# Designing a minibinder for ribosomal protein L35Ae

The target is the 50S ribosomal protein L35Ae from Conexivisphaera calida.

Target sequence: MGPSMRAIIVGYRRGPGKIYQDVALVRVLSWDRSTDLRGWNVVAVDAKGNRYEGIVIRRHGNGDVVRVRFKPNLPGQMIGHPVDMQPGPNMKAN

Starting minibinder: SKELEALFARFIKLFGKKTFREFERNAREMGEDEANFLLDLIQYIYDSLKENGKISEDYYESRIGEADTASDEELAAAFEKALEDAQ

Every structure and every change in binding described here is a computer prediction, not a measurement.

## 1. Ser71 to Arg

The binder's Ser71 sits in a loop and only grazes target Arg38. What happens with a long, positive side chain there?

The swap is computed to be unfavorable, so the starting design remains the current lead. The mutant has no reliable pose. Repulsion from Arg38 is possible, but so is the loss of something serine does for the loop.

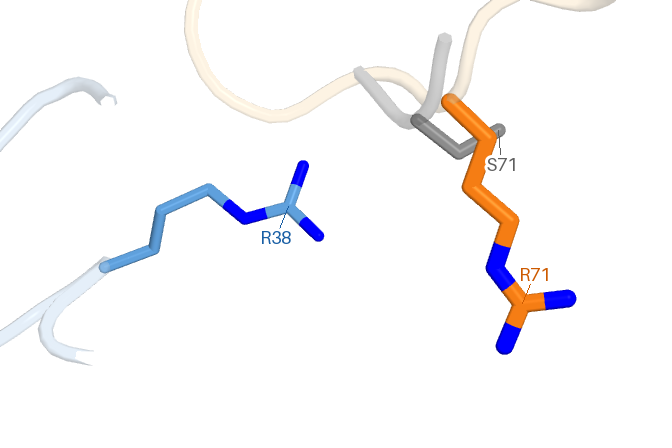
Ser71 to Arg, overlaid on the earlier pose near target Arg38, with the old side chain gray, the new one orange and target residues blue. Each close-up shows one of several predicted models, with close polar atoms joined by dashes; some don't hold up in repeat predictions, and the text doesn't count them.

## 2. Gly31 to Asn, Asp40 to Tyr, Leu75 to Glu

On the binder, loop residue Gly31 brushes target Gly61, and Leu75 in helix 5 brushes target Arg58. Asp40, in helix 3, forms salt bridges with target Arg13 and Arg67. How do these swaps fare together?

The mutant is inferior by the score, and its placement is uncertain. Losing Asp40's charge is a plausible cause, though the swaps cannot be separated.

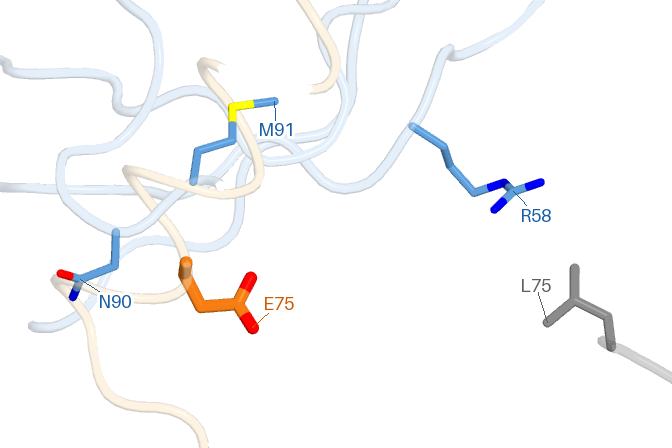
Leu75 to Glu, overlaid on the earlier pose near target Arg58, Asn90 and Met91.

## 3. Asp68 to Tyr

The binder's Asp68, in helix 4, rests against target Ile57 and pairs with target Arg69. What does an aromatic ring do in its place?

The score is essentially level, and the swap is not kept. Tyrosine lies against both residues, while binder Glu61 picks up a salt bridge to Arg69. These contacts may offset the lost charge pair.

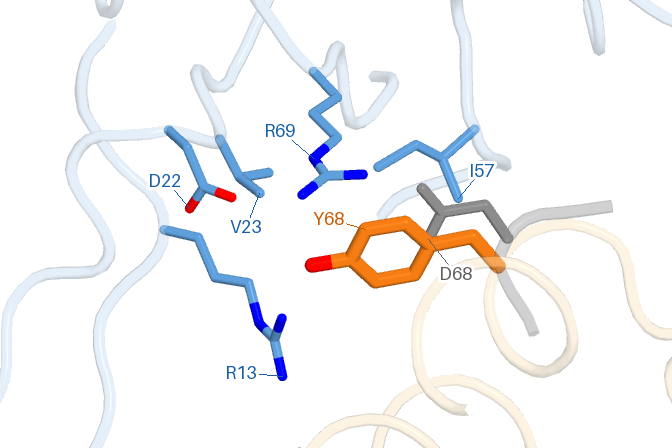
Asp68 to Tyr, with target Arg13, Ile57 and Arg69.

## 4. Phe23 to Met, Leu39 to Ile, Asp68 to Gly

Binder Phe23, in helix 2, leans on target Pro16, and Leu39, in helix 3, on target Arg58. Asp68 meets target Ile57 and Arg69. What follows from changing all three?

The combination is computed to be unfavorable and yields no dependable pose. Glycine removes a side chain and can loosen a helix, but either other swap could share the blame.

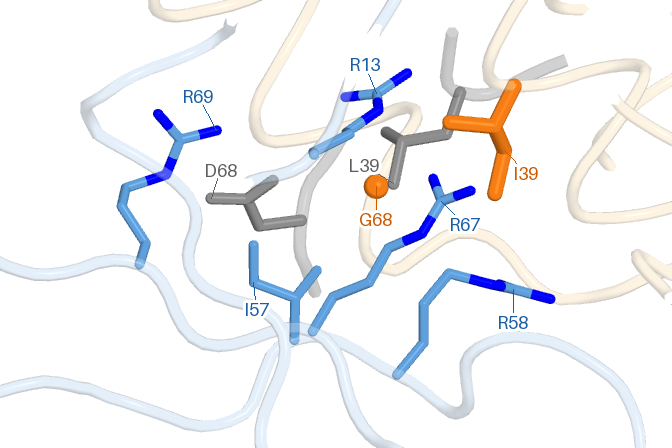
Asp68 to Gly and Leu39 to Ile, with target Ile57, Arg58 and Arg69.

## 5. Glu32 to Met

From a binder loop, Glu32 touches target His60 and forms a salt bridge with target Arg67. How much does its charge matter?

By the score, the mutant is about even with the current lead, which stays. Methionine still touches His60, and binder Gln43 and Asp47 gain hydrogen bonds to target Arg13 and Tyr20, respectively. The lost salt bridge seems replaceable.

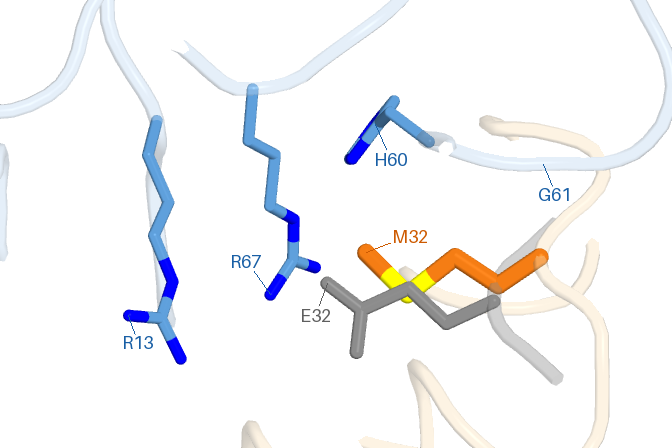
Glu32 to Met, with target His60, Gly61 and Arg67.

## 6. Ser71 to Ala

Binder Ser71 makes only glancing contact with target Arg38. What if it simply loses its hydroxyl?

This swap is computed to be unfavorable, with no trustworthy pose. Both a small neutral replacement and a large charged one have now lost ground, which the contacts do not explain. Serine may help shape the loop leading into helix 5.

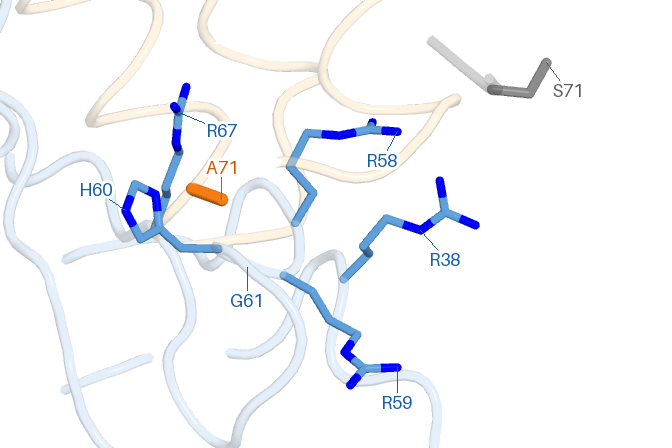
Ser71 to Ala, overlaid on the earlier pose near target Arg38 and Arg58.

## 7. Asp40 to Pro

Binder Asp40 pairs with target Arg13 and Arg67. How does proline behave at this point in helix 3?

It is inferior by the score, and the binder cannot be placed with confidence. Proline lacks the charge, as tyrosine did, and also interrupts a helix's backbone hydrogen bonds. Either effect could be responsible.

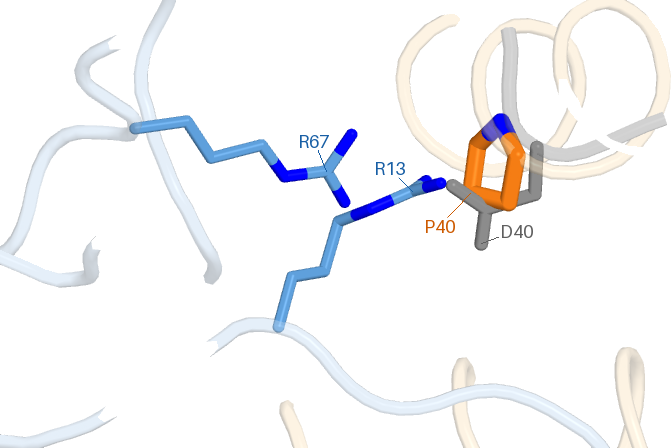
Asp40 to Pro, with target Arg13 and Arg67.

## 8. Glu22 to Ile, Asp40 to Phe, Gln43 to Ile

Binder Glu22, in helix 2, touches target Pro16. In helix 3, Asp40 bridges target Arg13 and Arg67, while Gln43 rests on target Tyr20 and hydrogen-bonds to target Arg69. What comes of making all three hydrophobic?

The result is computed to be unfavorable, and the pose is unresolved. Every mutant lacking Asp40 has fallen behind, suggesting that the arginines need its carboxylate, though other swaps complicate this case.

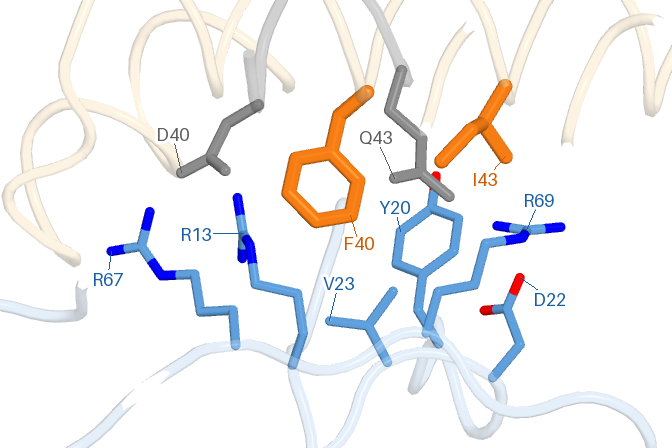
Asp40 to Phe and Gln43 to Ile, with target Arg13, Tyr20, Arg67 and Arg69.

## 9. Gln43 to Ile

Binder Gln43 contacts target Tyr20 and Arg69. What does the isoleucine swap do alone?

The score hardly moves, and the current lead stands. Isoleucine keeps the Tyr20 contact but cannot hydrogen-bond to Arg69, while binder Asn36 gains a hydrogen bond to target Arg58. The previous setback therefore probably involved position 22 or 40.

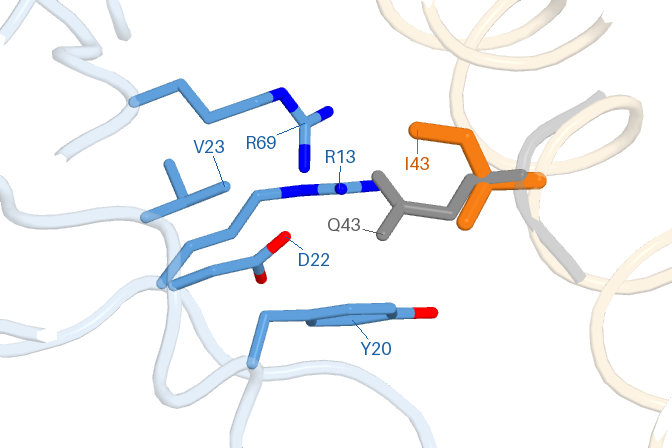
Gln43 to Ile, with target Arg13, Tyr20 and Arg69.

## 10. Met30 to Tyr, Asp68 to Thr, Ser71 to Asp

Binder Met30, in helix 2, lies against target His60. Asp68 meets target Ile57 and Arg69, and Ser71 skims target Arg38. Where does this trio land?

It is inferior by the score and lacks a credible pose. No swap can be singled out, although the result fits the earlier sensitivity of Ser71.

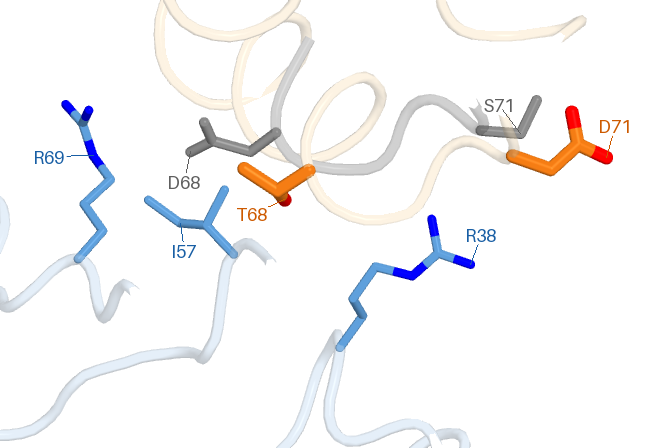
Asp68 to Thr and Ser71 to Asp, with target Arg38, Ile57 and Arg69.

## 11. Met30 to Glu

Binder Met30 offers target His60 a largely nonpolar surface. How does a carboxylate compare?

The swap is computed to be favorable, and this mutant becomes the current lead. Glu30 hydrogen-bonds to His60, although binder Asp40 loses its packing against target Arg13. Histidine can donate a hydrogen bond, so a strong acceptor with similar reach likely suits it better than methionine.

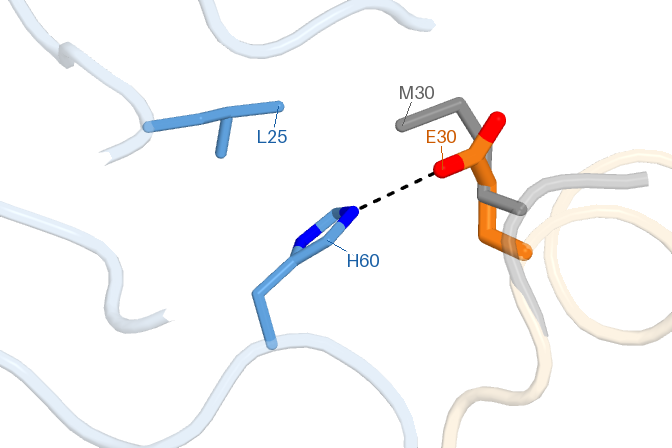
Met30 to Glu, with target Leu25 and His60.

## 12. Phe23 to Tyr

The ring of binder Phe23 sits against target Pro16. What difference does an added hydroxyl make?

The mutant is superior by the score and takes over as the current lead, carrying Glu30 with it. Tyr23 still sits against Pro16, and aromatic rings generally pair well with proline. No new contact appears to explain the gain.

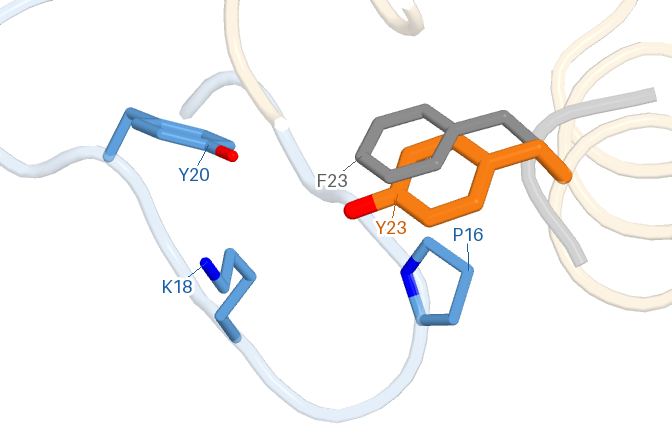
Phe23 to Tyr, with target Pro16, Lys18 and Tyr20.

## 13. Leu39 to Met, Ala67 to Arg, Asp68 to Glu

Binder Leu39 leans on target Arg58, which Ala67, in helix 4, scarcely reaches. Asp68 contacts target Ile57 and Arg69, and its backbone hydrogen-bonds to Arg58. What happens when all three grow longer?

The change is computed to be strongly unfavorable and is dropped. Met39 and Glu68 keep the side-chain contacts, but the backbone bond disappears, and binder Gln43 loses touch with target Arg13. The binder's new Arg67 lies close to target Arg13 and Arg69. Repulsion is the likeliest culprit, though that swap is not tested alone.

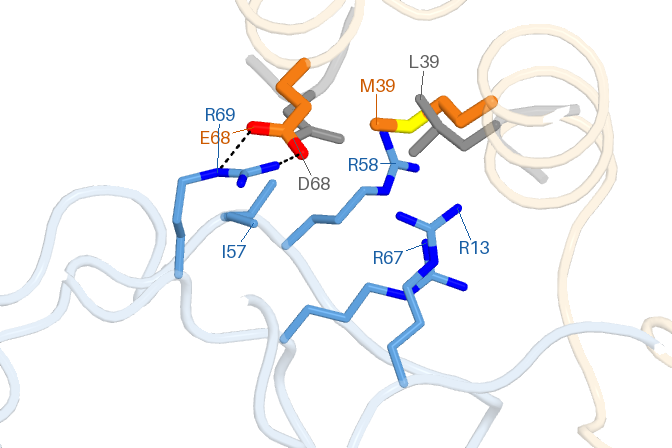
Asp68 to Glu and Leu39 to Met, with target Ile57, Arg58 and Arg69.

## 14. Asp72 to Glu

In helix 5, binder Asp72 forms a salt bridge with target Arg58. Does the same charge on a longer side chain behave differently?

By the score, the mutant is inferior to the current lead. Glu72 has no lasting contact with the target, and binder Asn36 trades a hydrogen bond to the backbone of target Gly61 for one to Arg58. The shorter aspartate apparently holds the charge where Arg58 can use it.

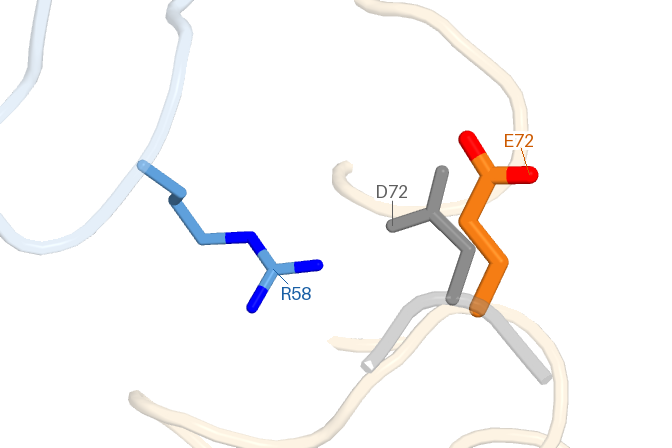
Asp72 to Glu, with target Arg58.

## 15. Tyr23 to Met, Glu32 to Ser, Ala70 to Gln

Binder Tyr23 rests on target Pro16, and Glu32 meets target His60 and Arg67. The backbone of loop residue Ala70 hydrogen-bonds to target Arg58. What is the combined effect of replacing them?

The mutant is far inferior by the score, with no convincing pose. Both mutants with Met23 have lost ground, hinting that the ring matters, but each carries other swaps.

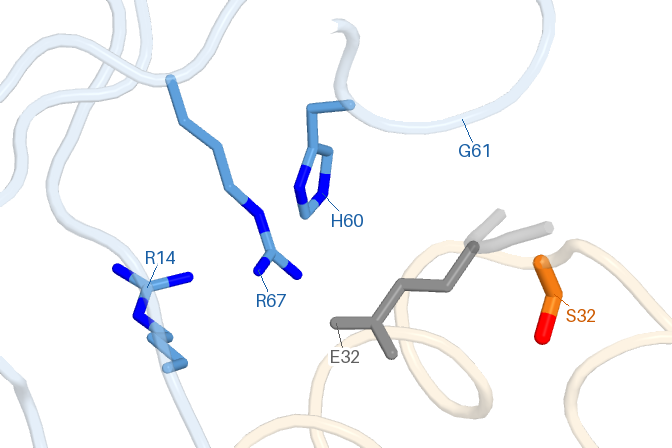
Glu32 to Ser, overlaid on the earlier pose near target His60, Gly61 and Arg67.

## 16. Asn36 to Gln, Leu39 to Asp, Thr69 to Met

In binder helix 3, Asn36 hydrogen-bonds to the backbone of target Arg59 and Gly61 and touches target Arg67, while Leu39 leans on target Arg58. Thr69, in helix 4, just reaches target Arg38. How does this set fare?

It is computed to be strongly favorable and becomes the current lead. Gln36 keeps both backbone bonds and nestles against target Arg59, His60 and Gly61. Asp39 still leans on Arg58 and adds salt bridges to it and to target Arg67. The backbone of Met69 hydrogen-bonds to Arg38.

Elsewhere, binder Gln43 shifts from target Arg13 to Arg69, and the backbone of binder Ala67 bonds to Arg58. Placing an acid between arginines plausibly helps, but no swap can claim the gain alone.

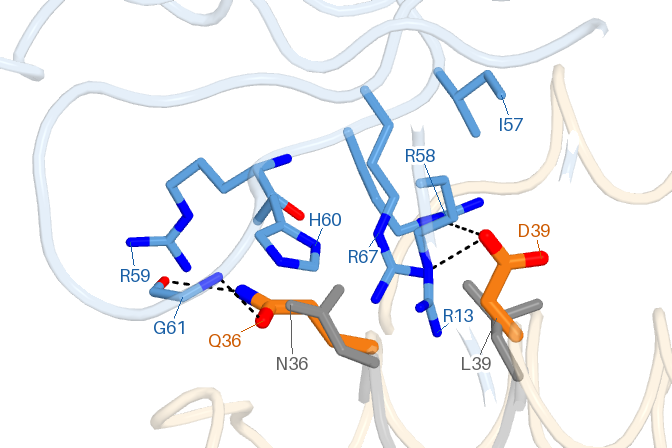
Asn36 to Gln and Leu39 to Asp, with target Arg58, Arg59, His60, Gly61 and Arg67.

## What this target wants from a binder

The best design overall is that last mutant, which carries Tyr23, Glu30, Gln36, Asp39 and Met69. It is far superior to the start by the score, and its interface is predicted with confidence.

Final sequence: SKELEALFARFIKLFGKKTFREYERNAREEGEDEAQFLDDLIQYIYDSLKENGKISEDYYESRIGEADMASDEELAAAFEKALEDAQ

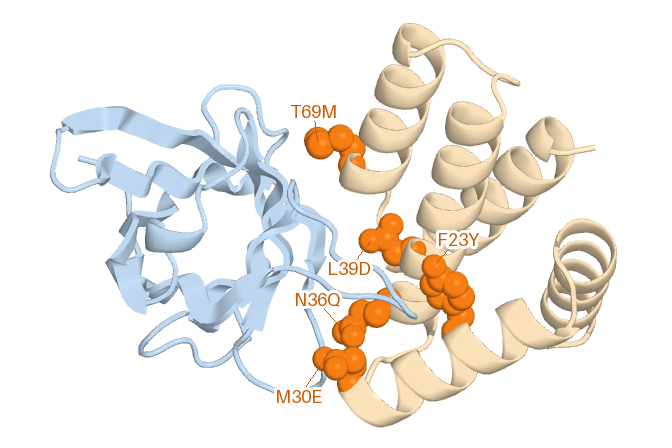
The final complex, with the target pale blue, the binder pale orange and the side chains that differ from the start as orange spheres.

The predictions favor well-placed acids against this arginine-rich surface. Binder Asp39 and Asp40 engage target Arg13, Arg58 and Arg67 between them, and position 72 prefers aspartate to glutamate for pairing with Arg58. Binder Asp33, Asp47 and Glu61 add salt bridges to target Arg59, Lys18 and Lys71, though none was varied.

The modelled interface also favors glutamate at binder position 30 for target His60, and tyrosine at 23, which rests on target Pro16 and, in the final complex, hydrogen-bonds to target Tyr20. Gln36 follows the target backbone from Arg59 to Gly61, while the binder's backbone at 67, 69 and 70 holds target Arg38 and Arg58. Support for Gln36, Asp39 and Met69 comes only as a set.

Binder positions 32, 43 and 68 each tolerated an uncharged, more hydrophobic replacement in the starting design, without benefit. The predictions argue against removing Asp40, lengthening Asp72, replacing Ser71 despite its slight contact, and probably against bringing positive charge near the target's arginines.